Shaping a minibinder for an EthD domain-containing protein

A phenylalanine sits in a loop of our target, an EthD domain-containing protein from Alphaproteobacteria, offering an aromatic ring for a binder to rest against. The design we follow here is a helical minibinder of 64 residues.

Target sequence: MTDAAMAVWGDTAPEGDAEFSEWYHREHIPERVGMPGWRNGRRYRKIGRGKHKYLAVYDVDSMACFDDPAYRHALDHPTEWTSRMMGHFRNFVRATSRVRFSSGEALGSVIATVRYDPGTGDAEEIARWLAGTALHDLRNREGITRVQHWQADMGRSLAKTAEQAIRAGRDGEAPFTAVVEGTERAFVEAALVEAGIVEGLADRGARKVESGLYSMLFALHG

Starting binder: VEYTDEMKADPVEMVRAMNSDTLDAAMGEAGASPEAHEAFRQELIDQALNDPQAFVRHMSHVIG

In silico complex, binder last:
Amino acid sequence: MTDAAMAVWGDTAPEGDAEFSEWYHREHIPERVGMPGWRNGRRYRKIGRGKHKYLAVYDVDSMACFDDPAYRHALDHPTEWTSRMMGHFRNFVRATSRVRFSSGEALGSVIATVRYDPGTGDAEEIARWLAGTALHDLRNREGITRVQHWQADMGRSLAKTAEQAIRAGRDGEAPFTAVVEGTERAFVEAALVEAGIVEGLADRGARKVESGLYSMLFALHG
Amino acid sequence: VEYTDEMKADPVEMVRAMNSDTLDAAMGEAGASPEAHEAFRQELIDQALNDPQAFVRHMSHVIG
């Protein structure tokens, strides 16, 4: 069971899309999954509504893995191929998250992500509702393989002042994410509607609610 | 490291799309002020044009 996740939502420059896809499965995800504590990496393409065409997700043992020297060294020394691909990222959002809640062990070929900012809502009350009701009950629905709740820690661990700590995470596009994985598009869509996740978040004061549905292109297990 | 002319053609759009959390990651800081983010955004654009290796290193940290 992994306690962290990294997710990158985004688009590609059209002229580089084909090579970008090859880079991801041939080099980039293998490099990341080869890092200490990175257990798998998967890449998906949008099949329903959503802001972004692509999603990459990694299951990672803990948040400490993002500070591992081998990982930091790889970030500082991108390969020649990676260097060429950096110019093709568009509209991307990155979330480095603690997994607050996880139920189910299987990865699904279909994944839904519902990003939100707590807004005027109580972040802990929303989390309790997701874990105790909305996501918890979905795990037992037809075709649902795993549900998770992510809390991004995008800058709080780096904060040097109280003002920086207050600003960290306030303007992030993915401070929290509800995640539903399943075997078929129809099952995941039905689960989201029946649990009322998007409406339930909005009713609880959440803002910037962004829902996306994606189908797996490939996965690599570490 | 070699940058293609095509890669350089869109550094402004890439940097403009970065939100505050993304800029914090690229800067290696937390909760930097809006003024600091804007200054760094301009520095990233300058790097993309004049120091591509530095730009790629920052983007590597941003993407993870």
């Amino acid at each position: 069971m992994t306690d962290a996740a990294m997710a990158v939502w985004g688009d590609t420059a059209p002229e580089g899309d084909a090579e970008f896809s090859e880079w991801y499965h041939r080099e980039h995800i293998p490099e990341r999954v080869g890092m200490p504590g990175w257990r798998n990496g998967r890449r998906y393409r949008k099949i329903g509504r959503g802001k972004h065409k692509y999603l990459a997700v990694y299951d990672v043992d803990s948040m400490a893995c993002f500070d591992d020297p081998a990982y930091r060294h790889a970030l500082d020394h991108p390969t020649e191929w990676t260097s060429r691909m950096m110019g093709h990222f568009r509209n991307f959002v990155r979330a480095t998250s603690r997994v607050r809640f996880s139920s189910g062990e299987a990865l699904g070929s279909v994944i839904a992500t519902v990003r939100y900012d707590p807004g005027t809502g109580d972040a802990e009350e929303i989390a309790r509702w997701l874990a105790g009701t909305a996501l918890h009950d979905l795990r037992n629905r037809e075709g649902i393989t795993r549900v998770q709740h992510w809390q991004a820690d995008m800058g709080r661990s780096l904060a040097k002042t109280a003002e920086q700590a207050i600003r960290a995470g306030r303007d992030g596009e993915a401070p929290f994410t509800a995640v539903v994985e399943g075997t078929e598009r129809a099952f995941v869509e039905a689960a989201l509607v029946e649990a009322g996740i998007v409406e339930g978040l909005a009713d609880r004061g959440a803002r910037k609610v962004e829902s996306g549905l994606y189908s797996m292109l490939f996965a690599l297990h570490g | 490291v070699e940058y293609t002319d095509e890669m350089k053609a869109d550094p402004v759009e890439m940097v403009r799309a970065m939100n505050s959390d993304t800029l914090d990651a690229a800067m290696g800081e937390a909760g930097a002020s809006p003024e600091a983010h804007e200054a760094f955004r301009q520095e990233l654009i300058d790097q993309a044009l004049n120091d591509p290796q530095a730009f790629v290193r920052h983007m590597s940290h941003v993407i993870g």

All structures and changes in binding described here are computed, and none is measured.

That ring is the target's Phe92, and at the start it meets binder residues Thr22, Met59, Val62 and Ile63. The binder's first helix lies by target residues Gly87 and Arg90, while its fourth reaches Leu75, Pro78 and Arg94. Each trial makes one or two replacements in the current lead, the best binder so far, and is judged against it.

What does Glu6→Arg + Glu13→Lys do to the first helix? Glu6 sits near the like charge of the target's Glu15, and Glu13 grazes its Arg90.

Result: Computed binding goes down, and the starting design remains the current lead. The variant cannot be placed reliably on the target, so there are no contacts to explain the loss or divide it between the two charge reversals.

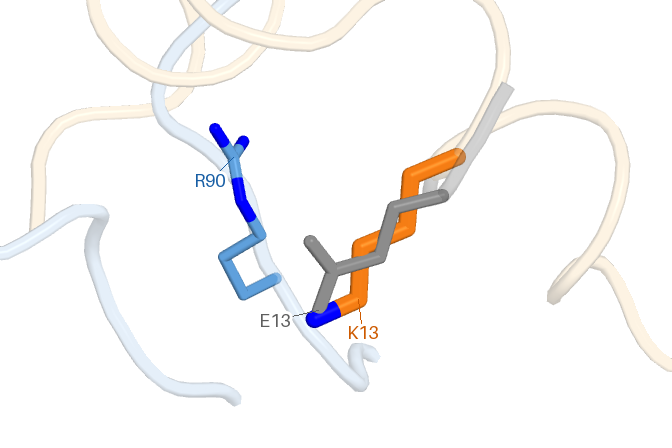
Glu13→Lys overlaid on the earlier pose near target Arg90, with the old side chain in gray, the new one in orange and the target residue in blue. Dashes in these pictures mark polar contacts in a single prediction; the text follows the consensus of the predictions, so the two can differ.

What comes of Asp10→Pro + Ala30→Pro? Asp10, in the first helix, forms a salt bridge with the target's Arg90. Ala30, in a loop, rests on the target's Gly155, Leu158 and Ala159.

Result: Predicted affinity rises sharply, and both prolines are carried forward. The binder shifts, bringing Pro10 against target Gly87 and His88, and Pro30 against Ala168. Proline restricts the backbone and may steady a shape that fits better, though neither replacement can be credited alone.

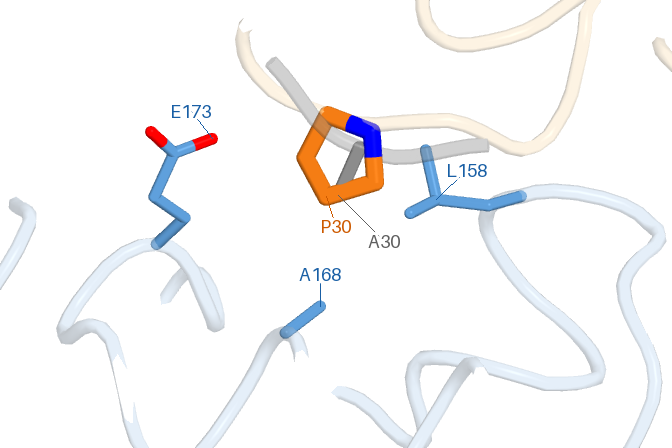
Ala30→Pro with target Leu158, Ala168 and Glu173, the old binder overlaid on the new pose.

How does Gly28→Gln fare? This loop glycine only brushes the target's Leu158 and Lys160.

Result: The predicted effect is strongly negative, so glycine stays. Gln28 finds no lasting partner, the binder shifts, and its Pro10 leaves target His88. The loop may need a backbone bend that glycine makes more easily than other residues.

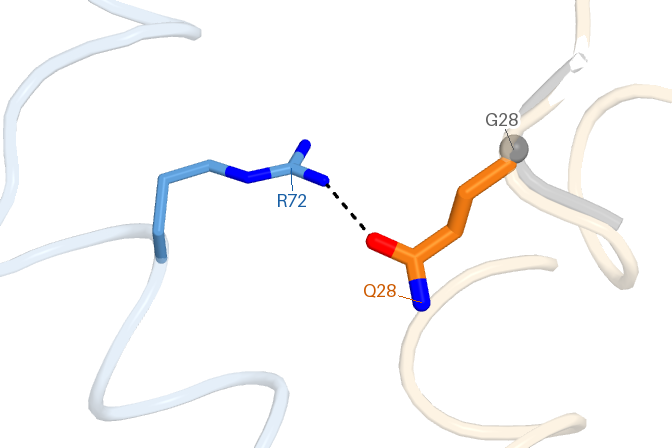
Gly28→Gln with target Arg72, the old binder overlaid on the new pose.

What about Thr22→Glu, in the second helix? The threonine leans on the target's Phe92 and hydrogen-bonds to its backbone.

Result: Computed binding goes up a great deal, and Glu22 joins the current lead. It lies against both Asn91 and Phe92 of the target and hydrogen-bonds to the backbone of each, while binder Pro10 gains a backbone hydrogen bond to Arg90. The longer side chain probably follows this target loop better than threonine can.

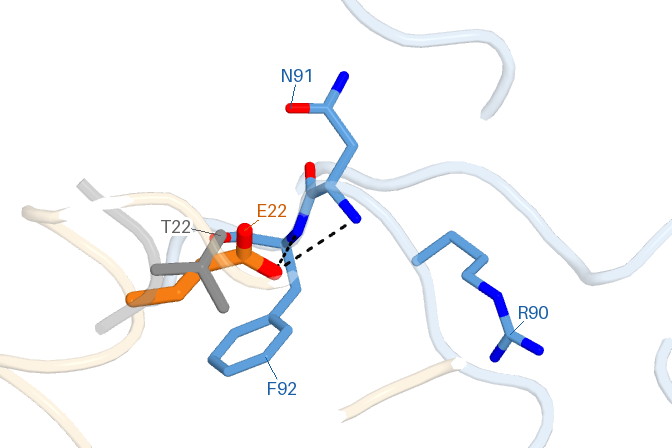
Thr22→Glu beside target Arg90, Asn91 and Phe92.

What happens with Glu22→Gln + Val62→Leu? Glu22 holds the target's Asn91 and Phe92 as just described. Val62, in the fourth helix, also touches Phe92 and makes a backbone hydrogen bond to target Arg94.

Result: Predicted affinity is much lower, and the pair is dropped. Leu62 keeps valine's contacts, but Gln22 loses the bond to Asn91 and the packing against Phe92. Binder Met59 also comes off Phe92, and Pro30 off target Leu158. The larger leucine may crowd its neighbours, although this trial cannot separate the replacements.

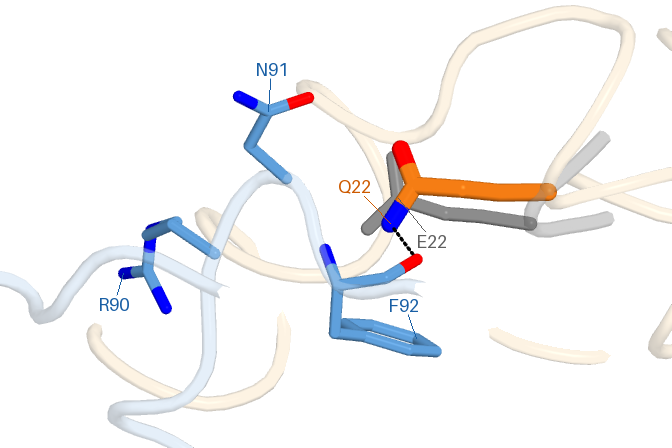
Glu22→Gln beside target Arg90, Asn91 and Phe92.

Where does Pro10→Asp + Gly64→Leu take the design? Pro10 touches target His88 and bonds through its backbone to Arg90. Gly64 ends the binder, its backbone hydrogen-bonded to the target's Arg32 and Tyr71.

Result: Computed binding goes down steeply, and neither replacement is kept. No dependable bound arrangement emerges, so the cost could lie in removing the proline, enlarging the chain end, or both.

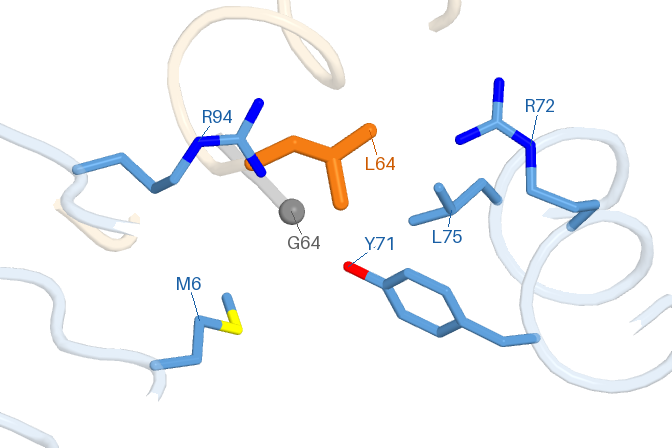
Gly64→Leu overlaid on the earlier pose, among target Met6, Tyr71, Arg72, Leu75 and Arg94.

What is the effect of Val56→Gln? This fourth-helix valine nestles against the target's Pro78, Ser83 and Met86.

Result: Predicted affinity falls a long way, and valine is retained. Of those partners, Gln56 keeps only Ser83. Binder Ser60 picks up Pro78, but the first helix loses contacts with target Gly87 and Arg90. A compact nonpolar side chain seems to suit the proline ring better than a long polar one.

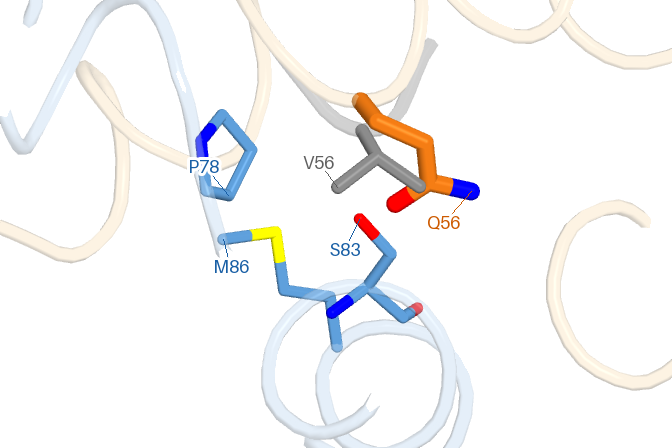
Val56→Gln with target Pro78, Ser83 and Met86.

How does the binder respond to Pro10→His + Glu22→Val? Pro10 meets the target's His88 and Arg90, and Glu22 its Asn91 and Phe92.

Result: There is a large negative predicted effect, and the current lead stands. In a shifted pose, His10 only skims the target. Val22 still touches Asn91 and Phe92 but makes no hydrogen bonds to them, and binder Pro30 loses target Leu158. Either replacement could be responsible.

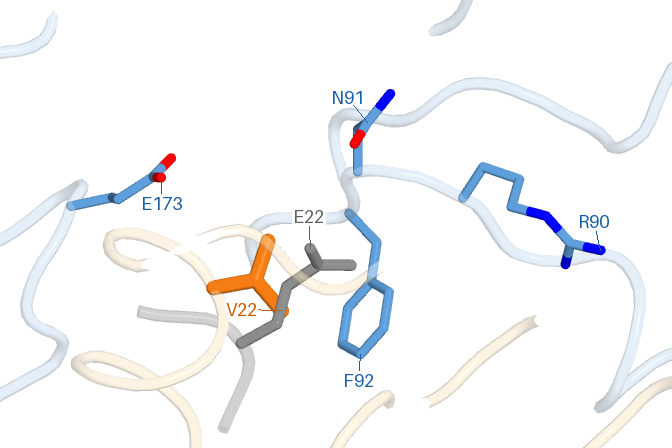
Glu22→Val with target Arg90, Asn91, Phe92 and Glu173.

What does Met14→Tyr bring? From the first helix, the methionine lies across the target's Gly87, Phe89 and Phe92.

Result: Predicted affinity is far lower, so Met14 stays. The variant has no trustworthy pose to inspect. One possibility is that a rigid ring cannot fit where methionine's flexible chain does.

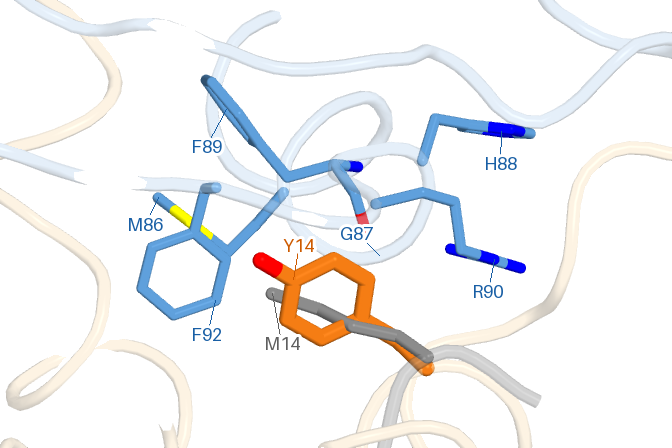
Met14→Tyr overlaid on the earlier pose, near target Met86, Gly87, Phe89 and Phe92.

What follows from Pro11→His? This first-helix proline, present from the start, rests on the target's Gly87.

Result: Computed binding goes up, and His11 enters the current lead. It hydrogen-bonds to the backbone of target Ser83 and lies against Met86. Binder Tyr3 now touches and hydrogen-bonds to Ser83 too, and binder Asn19 bonds to target Asn91. These gains appear to outweigh the loss of Pro10's contacts with His88 and Arg90, and of a salt bridge from binder Glu13 to Arg90.

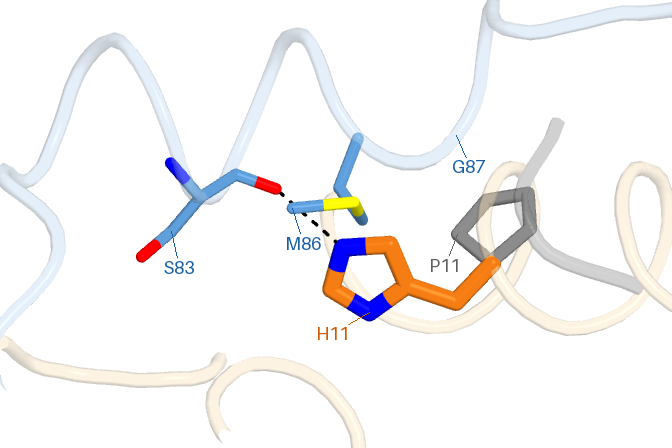
Pro11→His with target Ser83, Met86 and Gly87.

How does His11→Gly + Val62→Gln turn out? His11 engages the target's Ser83 and Met86, and Val62 its Phe92 and Arg94.

Result: Predicted affinity falls heavily, and both replacements are discarded. Gly11 is left with a faint touch on target Gly87, while Gln62 keeps the backbone bond to Arg94 but leaves Phe92. Binder Pro10, Met14 and Ile63 gain some packing, apparently too little to compensate. The loss may come from either site or both.

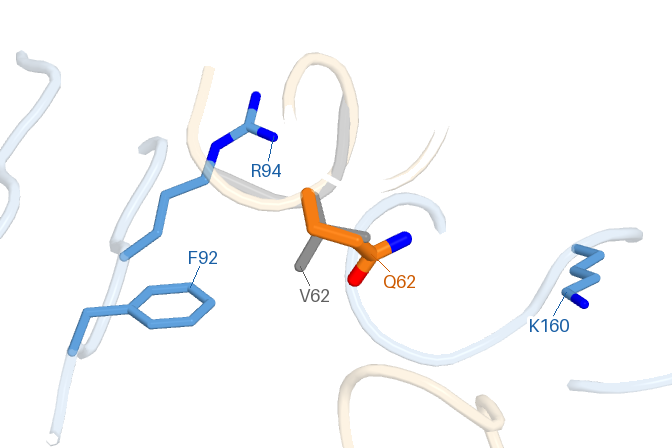
Val62→Gln with target Phe92, Arg94 and Lys160.

What about Glu13→Phe? In the current lead, this glutamate makes only glancing contact with the target's Arg90.

Result: The predicted effect is strongly negative, and Glu13 remains. With no reliable placement for the variant, the contacts offer no explanation. A residue that hardly meets the target is not necessarily free to change.

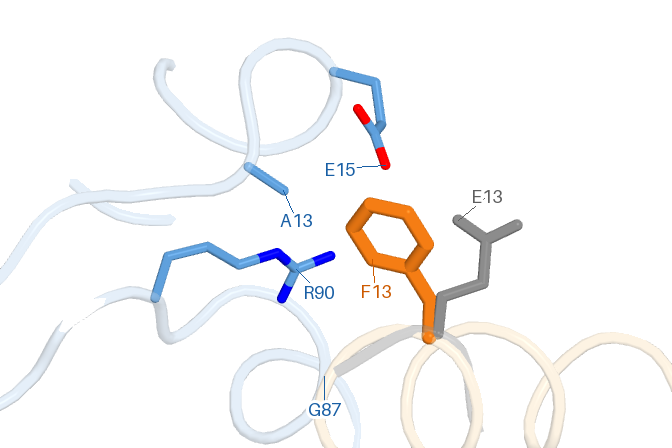
Glu13→Phe overlaid on the earlier pose, near target Ala13, Glu15, Gly87 and Arg90.

What does Met59→Tyr do in the fourth helix? The methionine spans the target's Met86 and Phe92.

Result: Computed binding goes down sharply, leaving the current lead as it is. The bound arrangement is uncertain, so we can only guess that tyrosine is too broad and stiff for the space, as at binder position 14.

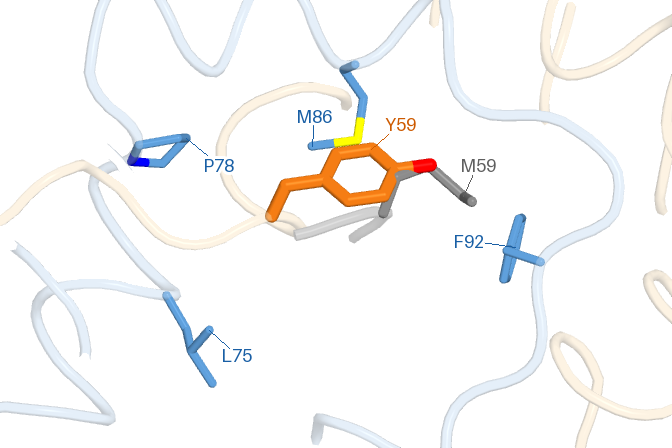
Met59→Tyr overlaid on the earlier pose, near target Leu75, Pro78, Met86 and Phe92.

How does Glu22→Gln behave on its own? The glutamate still lies along the target's Asn91 and Phe92, hydrogen-bonded to their backbone.

Result: Predicted affinity is essentially unchanged, and Glu22 is kept. Gln22 touches both residues without the hydrogen bonds. Binder Met14 and Met18 gain contact with Phe92 as Val62 loses it. This suggests that reach and packing matter more at position 22 than charge or those bonds. It also casts suspicion on Val62→Leu in the earlier pair, though the current lead has changed since then.

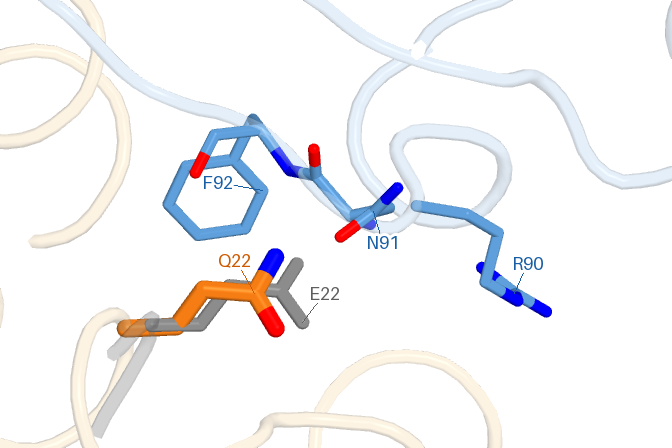
Glu22→Gln with target Arg90, Asn91 and Phe92.

What happens with Val56→His? The valine now sits against the target's Pro78 and Ser83.

Result: Predicted affinity is lower, so valine stays. His56 holds Ser83 but misses Pro78. Despite some new contacts elsewhere, binder Tyr3 loses target Ser83 and Met59 loses Met86. Glutamine also gave up Pro78, which supports the idea that a small nonpolar group fits best here.

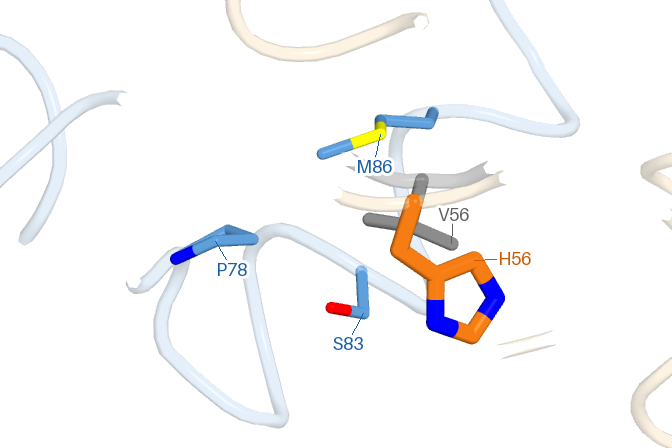
Val56→His with target Pro78, Ser83 and Met86.

What does Gly64→Leu do alone? The terminal glycine uses its backbone to bond with the target's Arg32 and Tyr71.

Result: Computed binding goes down by a wide margin, and glycine is retained. Leu64 reaches the target's Trp23, His28, Met86 and Phe89 and keeps the Tyr71 bond, but it loses Arg32 and the binder sits differently. Making room for leucine probably disturbs more than the added packing repays.

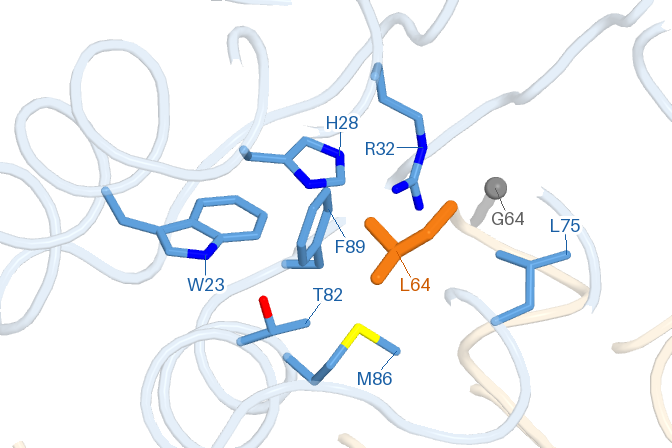
Gly64→Leu among target Trp23, His28, Arg32, Met86 and Phe89.

What comes of Val62→Lys? The valine touches the target's Phe92 and bonds through its backbone to Arg94.

Result: Predicted affinity falls, and the replacement is set aside. Lys62 only brushes Phe92, Arg94 and the target stretch from Arg167 to Arg170. The backbone bond is gone, and binder Glu22 no longer rests on Phe92. A positive charge is plausibly unwelcome among these arginines.

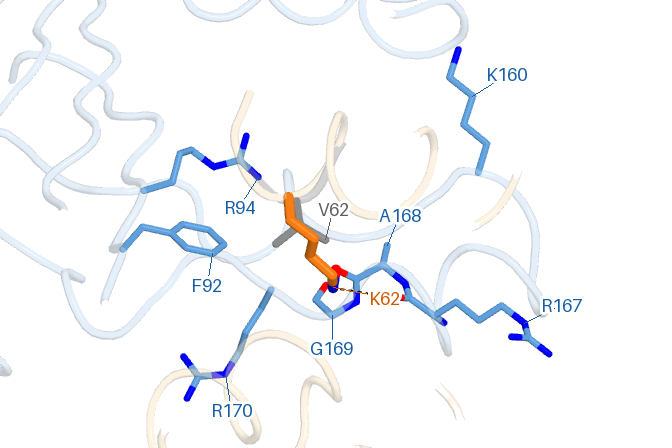
Val62→Lys with target Phe92, Arg94, Lys160, Arg167 and Arg170.

The best design overall carries Asp10→Pro + Pro11→His + Thr22→Glu + Ala30→Pro. Its predicted affinity is far higher than that of the start, and its interface is modelled with confidence.

Final binder: VEYTDEMKAPHVEMVRAMNSDELDAAMGEPGASPEAHEAFRQELIDQALNDPQAFVRHMSHVIG

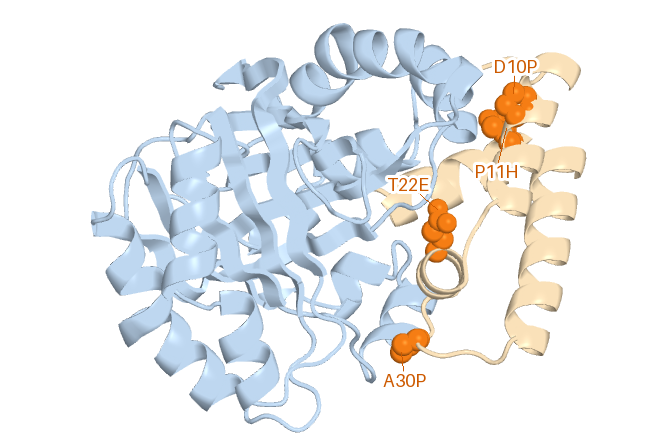
The whole final complex, with the target in pale blue, the binder in pale orange and the side chains that differ from the start as orange spheres.

So what does this target want? The predictions favor nonpolar side chains of moderate size over its Pro78, Met86, Phe89 and Phe92, supplied by binder Met14, Val56, Met59, Val62 and Ile63. Around that patch, they favor a long polar residue at binder position 22, glutamate or glutamine, along target Asn91 and Phe92, and a histidine at 11 to reach Ser83 and Met86. Prolines at binder positions 10 and 30 are favored as a pair. The binder's tail adds hydrogen bonds from Ser60, His61, Val62 and Gly64 to the target's Leu75, Asp76, Arg94, Arg32 and Tyr71, though positions 60, 61 and 63 are untested.

On the binder, the predictions argue against tyrosine at 14 or 59, phenylalanine at 13, larger polar residues at 56 and lysine at 62. They also favor keeping glycine at 28 and 64, where the side chains tried move the binder and sharply lower its predicted affinity.